The surface this binder covers is made of two neighbouring loops and the helix ends beside them, a mix of exposed backbone and nonpolar side chains with charges at the rim. It belongs to a DUF1476 domain-containing protein from Rhizobiaceae.

Target sequence: MADFRDRKKAMEDQYFQDAERTLKLKSRHDRLLAKWIAGLIGRDDVAGYADEITDARFKGGGDAGVLSKALADLQAAGHSISEQDVAAKMREFTVEAAEQL

The binder is an antibody Fv, which starts as: VH: EVQLQQSGADLVKPGASVKLSCTASGFTSTRNNMHWVKQRPEQGLEWIGRIEPARGYTKYDPKFQGKATITTDTSSNTAYLQLSSLTSEDTAVYYCASNVNVDGKAMWYWGQGTSVTVSS VL: DIQMTQSPASLSASVGETVTITCRASGNDLYAMAWYQQKQGKSPQLLVYSRDKLADGVPSRFSGSGSGTQYSLKINSLQPEDFGSYYCQHQFGFPWTFGGGTKLEIK

Computed backbone of the complex, before any changes:
Amino acid sequence: MADFRDRKKAMEDQYFQDAERTLKLKSRHDRLLAKWIAGLIGRDDVAGYADEITDARFKGGGDAGVLSKALADLQAAGHSISEQDVAAKMREFTVEAAEQL
Amino acid sequence: EVQLQQSGADLVKPGASVKLSCTASGFTSTRNNMHWVKQRPEQGLEWIGRIEPARGYTKYDPKFQGKATITTDTSSNTAYLQLSSLTSEDTAVYYCASNVNVDGKAMWYWGQGTSVTVSS
Amino acid sequence: DIQMTQSPASLSASVGETVTITCRASGNDLYAMAWYQQKQGKSPQLLVYSRDKLADGVPSRFSGSGSGTQYSLKINSLQPEDFGSYYCQHQFGFPWTFGGGTKLEIK
Repeated sequence: MADFRDRKKAMEDQYFQDAERTLKLKSRHDRLLAKWIAGLIGRDDVAGYADEITDARFKGGGDAGVLSKALADLQAAGHSISEQDVAAKMREFTVEAAEQL
Repeated sequence: EVQLQQSGADLVKPGASVKLSCTASGFTSTRNNMHWVKQRPEQGLEWIGRIEPARGYTKYDPKFQGKATITTDTSSNTAYLQLSSLTSEDTAVYYCASNVNVDGKAMWYWGQGTSVTVSS
Repeated sequence: DIQMTQSPASLSASVGETVTITCRASGNDLYAMAWYQQKQGKSPQLLVYSRDKLADGVPSRFSGSGSGTQYSLKINSLQPEDFGSYYCQHQFGFPWTFGGGTKLEIK
């Protein structure tokens, strides 16, 4: 009974730690991406733009929503950039975000 | 027929200001980015800055901060470059240029240039 | 801010020769490098965008290449109309700085 209850608690604790780490990773990724895009489009309010990126994540089905918004904003600023290039940059920021955890 | 028509040449005194214009025609969208580029006599090209009319975003090269101001009037498809506190270093040809991406292809259009001469 | 170091500043070559002009970016990022040609008294004209894509109407003897911080414009089999000035420009991260230019003259 005690051994089983201790093991169940450990599994629950690990689950919440993994979920928290995932949220931190995505949050750091979105901030890094937003800073990069804000500079490329001339948006001075970087924090406000980061909020828009986060909103796109929740409204647009995660990474797919972020990718779609990033591509649209970069192309509107006149950049000759493909979806594949944006996706590759997002992968780079994911690595950078993981290194900062 | 896509065209950027710039205002005529200016001869101005030191310390004055000028406002150059660049009117776009033949574009299917008013959302083209508008850039300004400086070229002093027998010198290279210097990017001054750009405005994105749709969202009002501007960026300047730091060395033109305080010297140059880029604005637009989207109802007339016109971009403006205002240069303040003119000196002999501002004597140059000024180009406007517009870019847009269509189906992954970059398109760039240039105005004919406007000569500004600052003489004392 | 990204600085563009373009070389050579001037170049003499004969019709039929092949020349290469280079630009070094001060950053370690991949950029949409553009190349322009400018004839005396005329506006610049786009030759290459996105590193290696030719603009419409540009002859195939022109080619762009590069990665990281090093970019090149190559002109195969020079023609009389190819003499003039050439500029690189990076188009990511403001300012969109031009290189210092290369004047290509007939030998």

All structures and binding outcomes here are computed predictions, not laboratory measurements. Numbering runs sequentially along each chain. Binder residues are marked heavy or light, and unmarked residues are the target's. Each variant builds on the running best, initially the starting design.

Q: Light F92, in CDR-L3, rests against L40, H79 and I81. Does light F92→Y make the binder stick better?

A: No, predicted binding is worse, and the substitution is dropped. No reliable pose emerges, so contacts cannot explain why an added hydroxyl hurts in this setting.

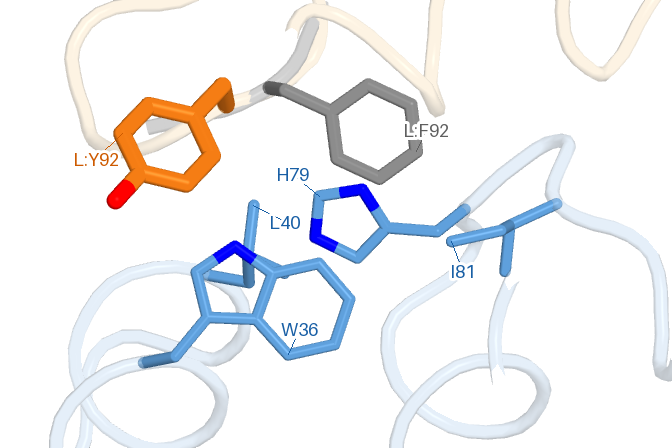
Light F92→Y beside W36, L40, H79 and I81, with the old side chain gray, the new one orange and target residues blue. The close-ups each come from a single predicted structure, whose polar contacts are dashed; the discussion ignores those that don't recur across predictions.

Q: Heavy Y57 lies along I41, G42 and R43 and hydrogen-bonds to R43, while light Q91 and light G93 graze H79 and L40 respectively. What is expected of heavy Y57→R with light Q91→E and light G93→L?

A: Binding is likely impaired, and the starting design stays. The variant cannot be placed with confidence. Arginine beside R43 may be repelled, though any of the substitutions could be responsible.

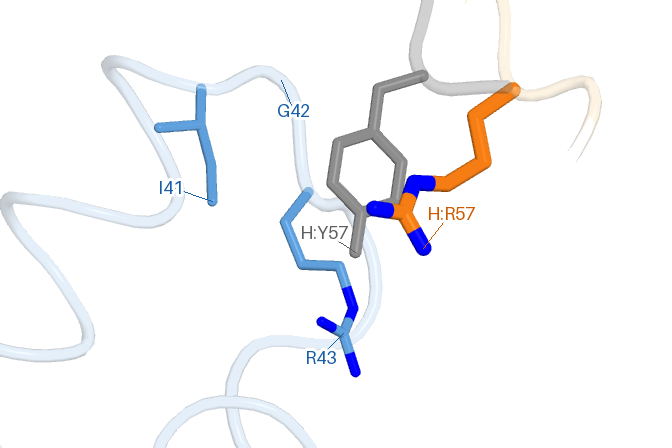
Heavy Y57→R beside I41, G42 and R43.

Q: In CDR-H3, heavy N101 hydrogen-bonds to the backbone of G78 and H79 and leans on S80, which heavy A106 brushes. Light F92 still meets L40, H79 and I81. How do heavy N101→V, heavy A106→S and light F92→Y look together?

A: Very promising: predicted binding improves greatly, and all three are carried forward. Heavy V101 fits against Q75, G78, H79 and S80, heavy S106 skims G78 and S80, and light Y92 meets W36 and L40. Heavy N33 eases off A77. A snug nonpolar fit may suit this target loop better than asparagine's hydrogen bonds, but this variant alone cannot assign credit.

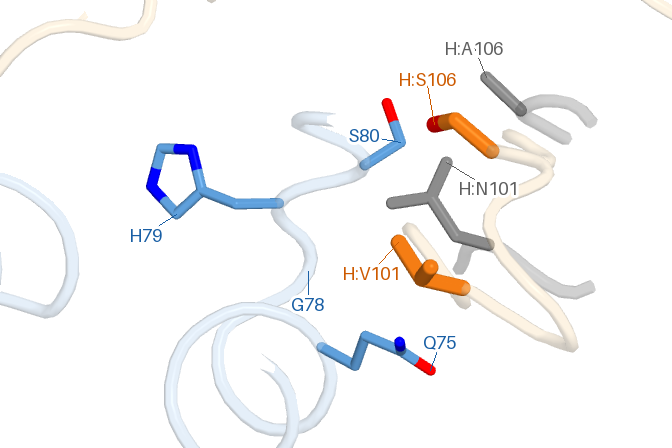
Heavy N101→V and heavy A106→S beside Q75, G78, H79 and S80.

Q: Heavy N99 hydrogen-bonds to the G78 backbone, heavy S106 skims G78 and S80, and light S50 bonds to both backbone and side chain of S80. Is binding enhanced by heavy N99→T, heavy S106→V and light S50→G?

A: No, it is predicted to be sharply diminished, and none is kept. There is no dependable pose, but glycine lacks serine's hydroxyl and threonine is shorter than asparagine, so lost hydrogen bonds are a plausible cause.

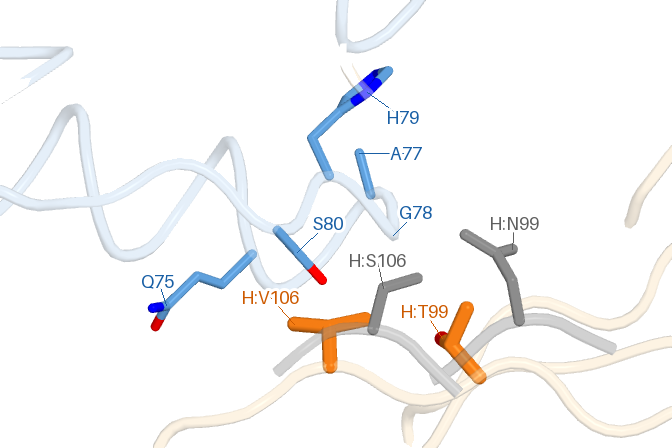
Heavy S106→V and heavy N99→T beside Q75 and A77 through S80.

Q: Heavy V101 sits against Q75, G78, H79 and S80. In your view, does restoring asparagine with heavy V101→N strengthen binding?

A: No, modelled binding becomes far worse, with no trustworthy pose, so valine stays. This reversal isolates its importance. Valine probably covers the loop without the cost of stripping water from an amide.

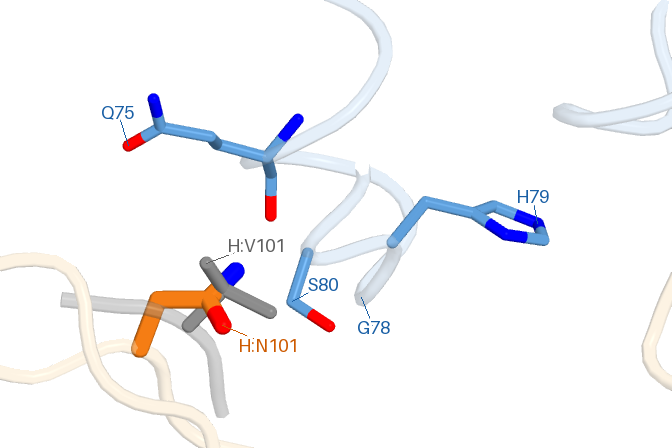
Heavy V101→N, laid onto the earlier design's pose, beside Q75, G78, H79 and S80.

Q: Light S50, in CDR-L2, hydrogen-bonds to the backbone and side chain of S80. How should light S50→N compare with the running best?

A: Binding is likely impaired, so serine remains. Asparagine holds only the backbone of S80. Light Y31 gains a hydrogen bond to D85, but heavy R50 loses I41, heavy K59 loses G42 and light Y49 loses S80. The larger side chain may nudge the whole interface out of register.

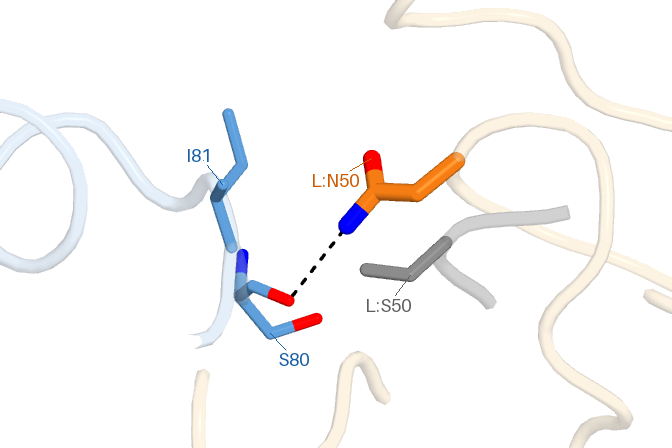
Light S50→N beside S80 and I81.

Q: Heavy S106 lightly touches G78 and S80, the framework residue light Y49 presses on S80, and light G93 grazes G39 and L40. What is the outlook for heavy S106→A, light Y49→M and light G93→L?

A: Unremarkable, with computed binding about unchanged and nothing carried forward. The binder shifts: heavy A106 meets G78, light M49 only brushes S80, and light L93 lies on G39 with a hydrogen bond between their backbones. Light D29 gains a hydrogen bond to W36 and a salt bridge to K89 but nears the like-charged E92. Meanwhile heavy N33, R50 and K59 lose contacts with A76, I41 and G42 respectively. Gains and losses seem to cancel.

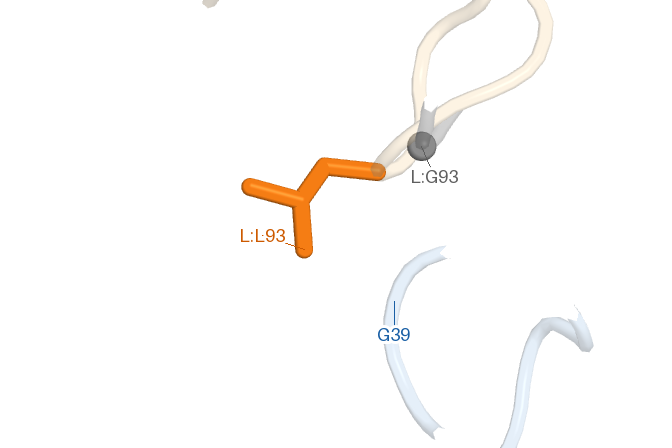
Light G93→L beside G39.

Q: Heavy R50, in CDR-H2, hydrogen-bonds to the I41 backbone. Is binding enhanced by heavy R50→E?

A: No, it is greatly diminished in the prediction, and arginine stays. No convincing pose is found. Glutamate is shorter and cannot donate a hydrogen bond to a backbone carbonyl, and its reversed charge may also be unwelcome.

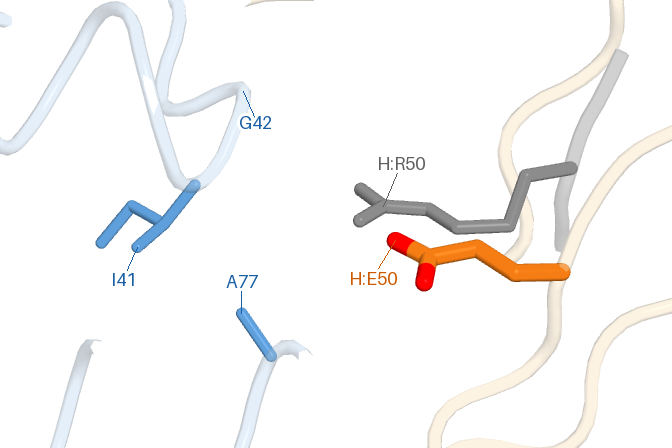
Heavy R50→E beside I41, G42 and A77.

Q: Light A32, in CDR-L1, only just reaches H79. Does light A32→F help the binder hold the target?

A: Yes, predicted binding improves, giving a new running best. The ring settles against L40, H79 and I81, probably filling a largely nonpolar space that alanine leaves open. The heavy G104 backbone gains a hydrogen bond to S80 and light Y31 gains one to D85, while light S50 loses its bond to the S80 side chain.

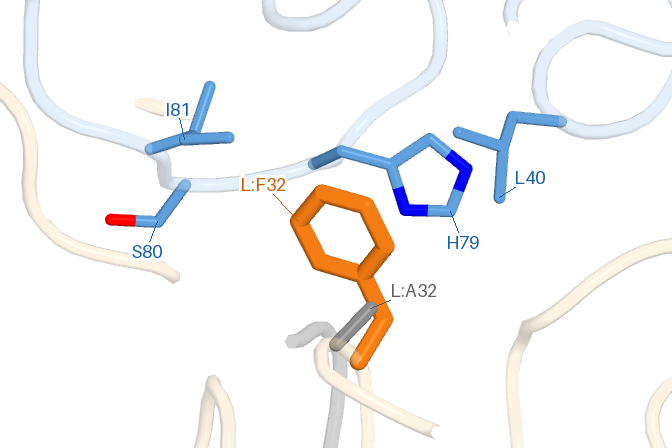
Light A32→F beside L40, H79, S80 and I81.

Q: Heavy E52, in CDR-H2, has no lasting contact with the target. What is the expected outcome of heavy E52→L?

A: Binding is likely impaired, and the running best stands. Leucine does reach A77, so the contacts leave the decline unexplained. An added contact need not be a gain.

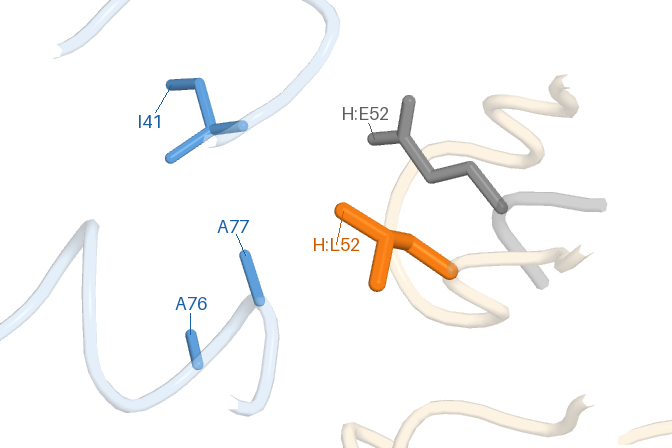
Heavy E52→L beside I41, A76 and A77.

Q: Heavy T58, also in CDR-H2, makes no consistent target contact. How does heavy T58→I look?

A: Promising: modelled binding improves, and the substitution is kept. Isoleucine also stays off the target, but heavy R55 now lies against D73 and bonds to its backbone, and heavy Y57 closes on I41. The effect is presumably indirect, through the way this binder loop sits.

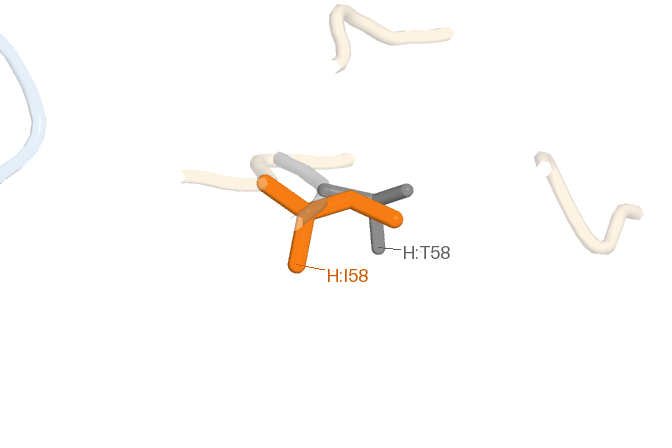
Heavy T58→I, with no target residue near enough to draw.

Q: Heavy R55 holds D73 through a salt bridge, a backbone hydrogen bond and close contact. Light Q91 brushes L40 and H79, and light G93 brushes G39 and L40. Do heavy R55→N, light Q91→T and light G93→Q enhance binding?

A: No, computed binding falls steeply, and all are discarded. The pose is uncertain. Asparagine cannot form the salt bridge, which is a reasonable suspect, but the light substitutions may contribute.

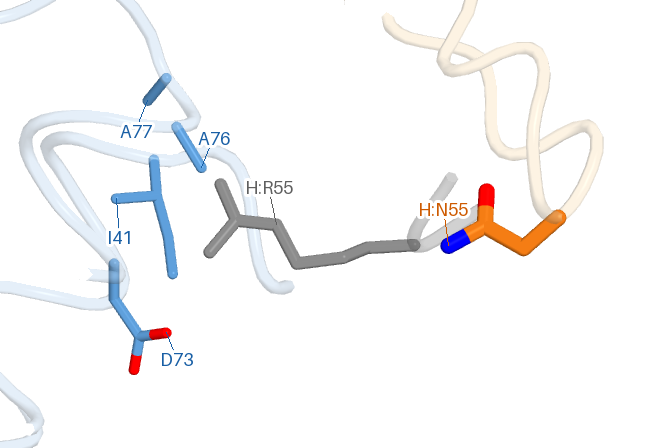
Heavy R55→N, laid onto the earlier design's pose, beside I41, D73, A76 and A77.

Q: Light Y49 rests on S80 from the framework. Would you expect light Y49→N to make the binder stick better?

A: No, predicted binding is far worse, so tyrosine stays. Asparagine scarcely reaches S80, heavy V101 slips off that residue, and heavy R55 loosens against D73. Methionine also made little contact here, yet was tolerated alongside other substitutions, so nonpolar bulk that supports neighbouring residues may be what matters.

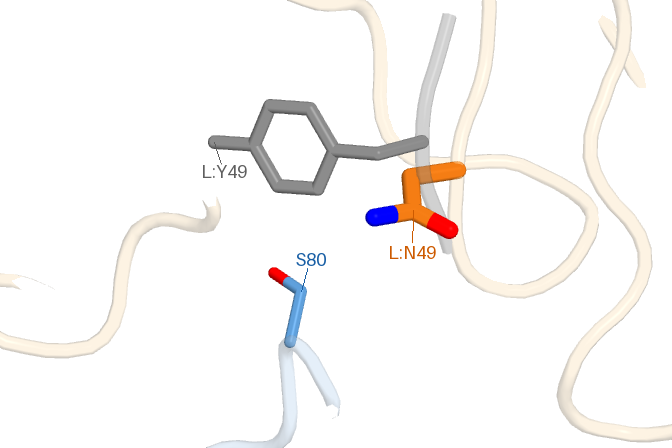
Light Y49→N beside S80.

Q: Heavy V100 sits between heavy N99 and heavy V101 without steadily touching the target. How should heavy V100→G compare with the running best?

A: Binding is likely to be severely impaired, and valine is retained. With no reliable pose, contacts offer no explanation. Glycine may leave CDR-H3 too flexible to present the residues on either side.

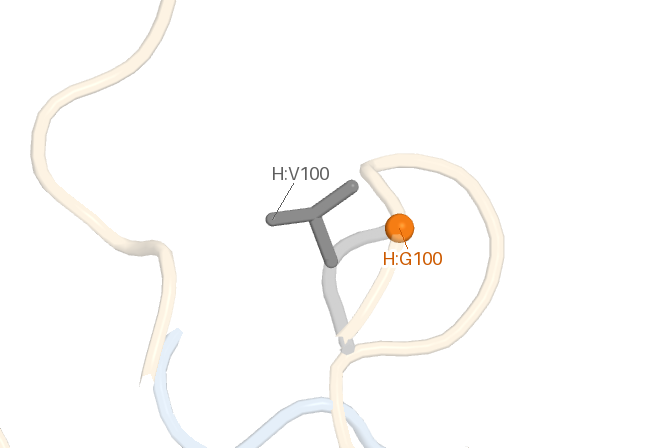
Heavy V100→G, laid onto the earlier design's pose, with no target residue near enough to draw.

Q: Heavy E52 now grazes I41, A76 and A77, while heavy R31, light D29 and light R51 have no persistent target contact. How do heavy R31→D, heavy E52→L, light D29→I and light R51→A look together?

A: Promising: predicted binding improves, and all four are carried forward. Heavy D31 meets A76 and heavy L52 meets A77, while both new light residues stay off the target. Light Y31 settles on D85 and light S50 regains its bond to S80. Heavy G104 loses its bond to S80, and heavy R55 keeps only its salt bridge to D73. Since heavy E52→L hurt when tried alone, either its value depends on its surroundings or the other substitutions outweigh it.

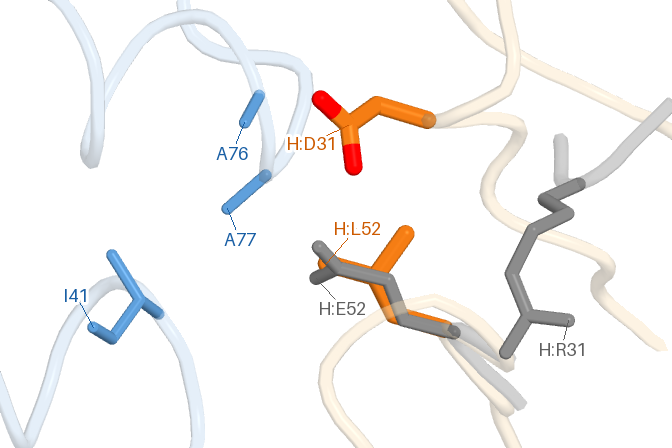
Heavy E52→L and heavy R31→D beside I41, A76 and A77.

Q: Light G93 makes glancing contact with G39 and L40. Is binding enhanced by light G93→L on its own?

A: No, it is predicted to be essentially unaltered, so glycine stays. Leucine lies against G39, perhaps too near the edge of the interface to add much.

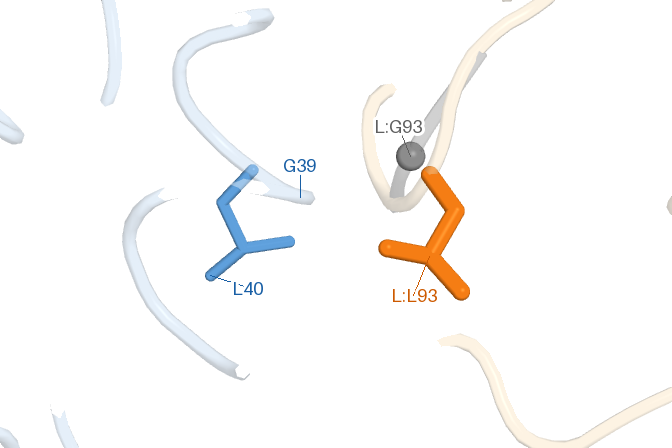
Light G93→L beside G39 and L40.

The overall best design carries heavy R31→D, E52→L, T58→I, N101→V and A106→S, with light D29→I, A32→F, R51→A and F92→Y. It is predicted to bind far better than the start, and its interface is modelled with confidence.

Final sequence: VH: EVQLQQSGADLVKPGASVKLSCTASGFTSTDNNMHWVKQRPEQGLEWIGRILPARGYIKYDPKFQGKATITTDTSSNTAYLQLSSLTSEDTAVYYCASNVVVDGKSMWYWGQGTSVTVSS VL: DIQMTQSPASLSASVGETVTITCRASGNILYFMAWYQQKQGKSPQLLVYSADKLADGVPSRFSGSGSGTQYSLKINSLQPEDFGSYYCQHQYGFPWTFGGGTKLEIK

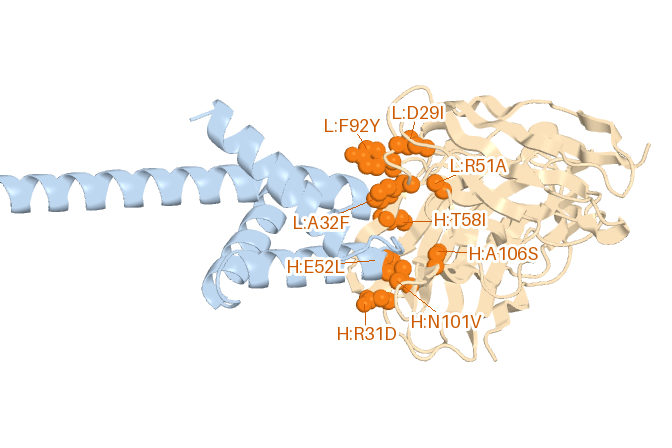
The whole final complex, with the target pale blue, the binder pale orange and side chains that differ from the start as orange spheres.

Against this target, the predictions favor nonpolar cover over the two loops, surrounded by well-placed hydrogen bonds. The clearest support is for a compact nonpolar residue, heavy V101, against Q75 and G78 through S80, and an aromatic one, light F32, against L40 and H79. Light Y92, light F94, light W96 and heavy Y57 extend the aromatic cover, though their separate benefits are not established.

Around that centre, the predictions favor a long, positive hydrogen-bond donor, heavy R50, at the I41 backbone, and a small hydroxyl, light S50, at S80 with the bulky light Y49 beside it. Heavy N99 at G78 and heavy R55 at D73 also look worth keeping, although they were changed only in combinations. Away from the target, the branched nonpolar side chains of heavy I58 and heavy V100 are preferred, probably because they support the binder's loops.

The changes to avoid are asparagine at heavy 101, light 49 or light 50, glutamate at heavy 50, and glycine at heavy 100. Extra contact at the rim, as with leucine at light 93, does not by itself improve predicted binding.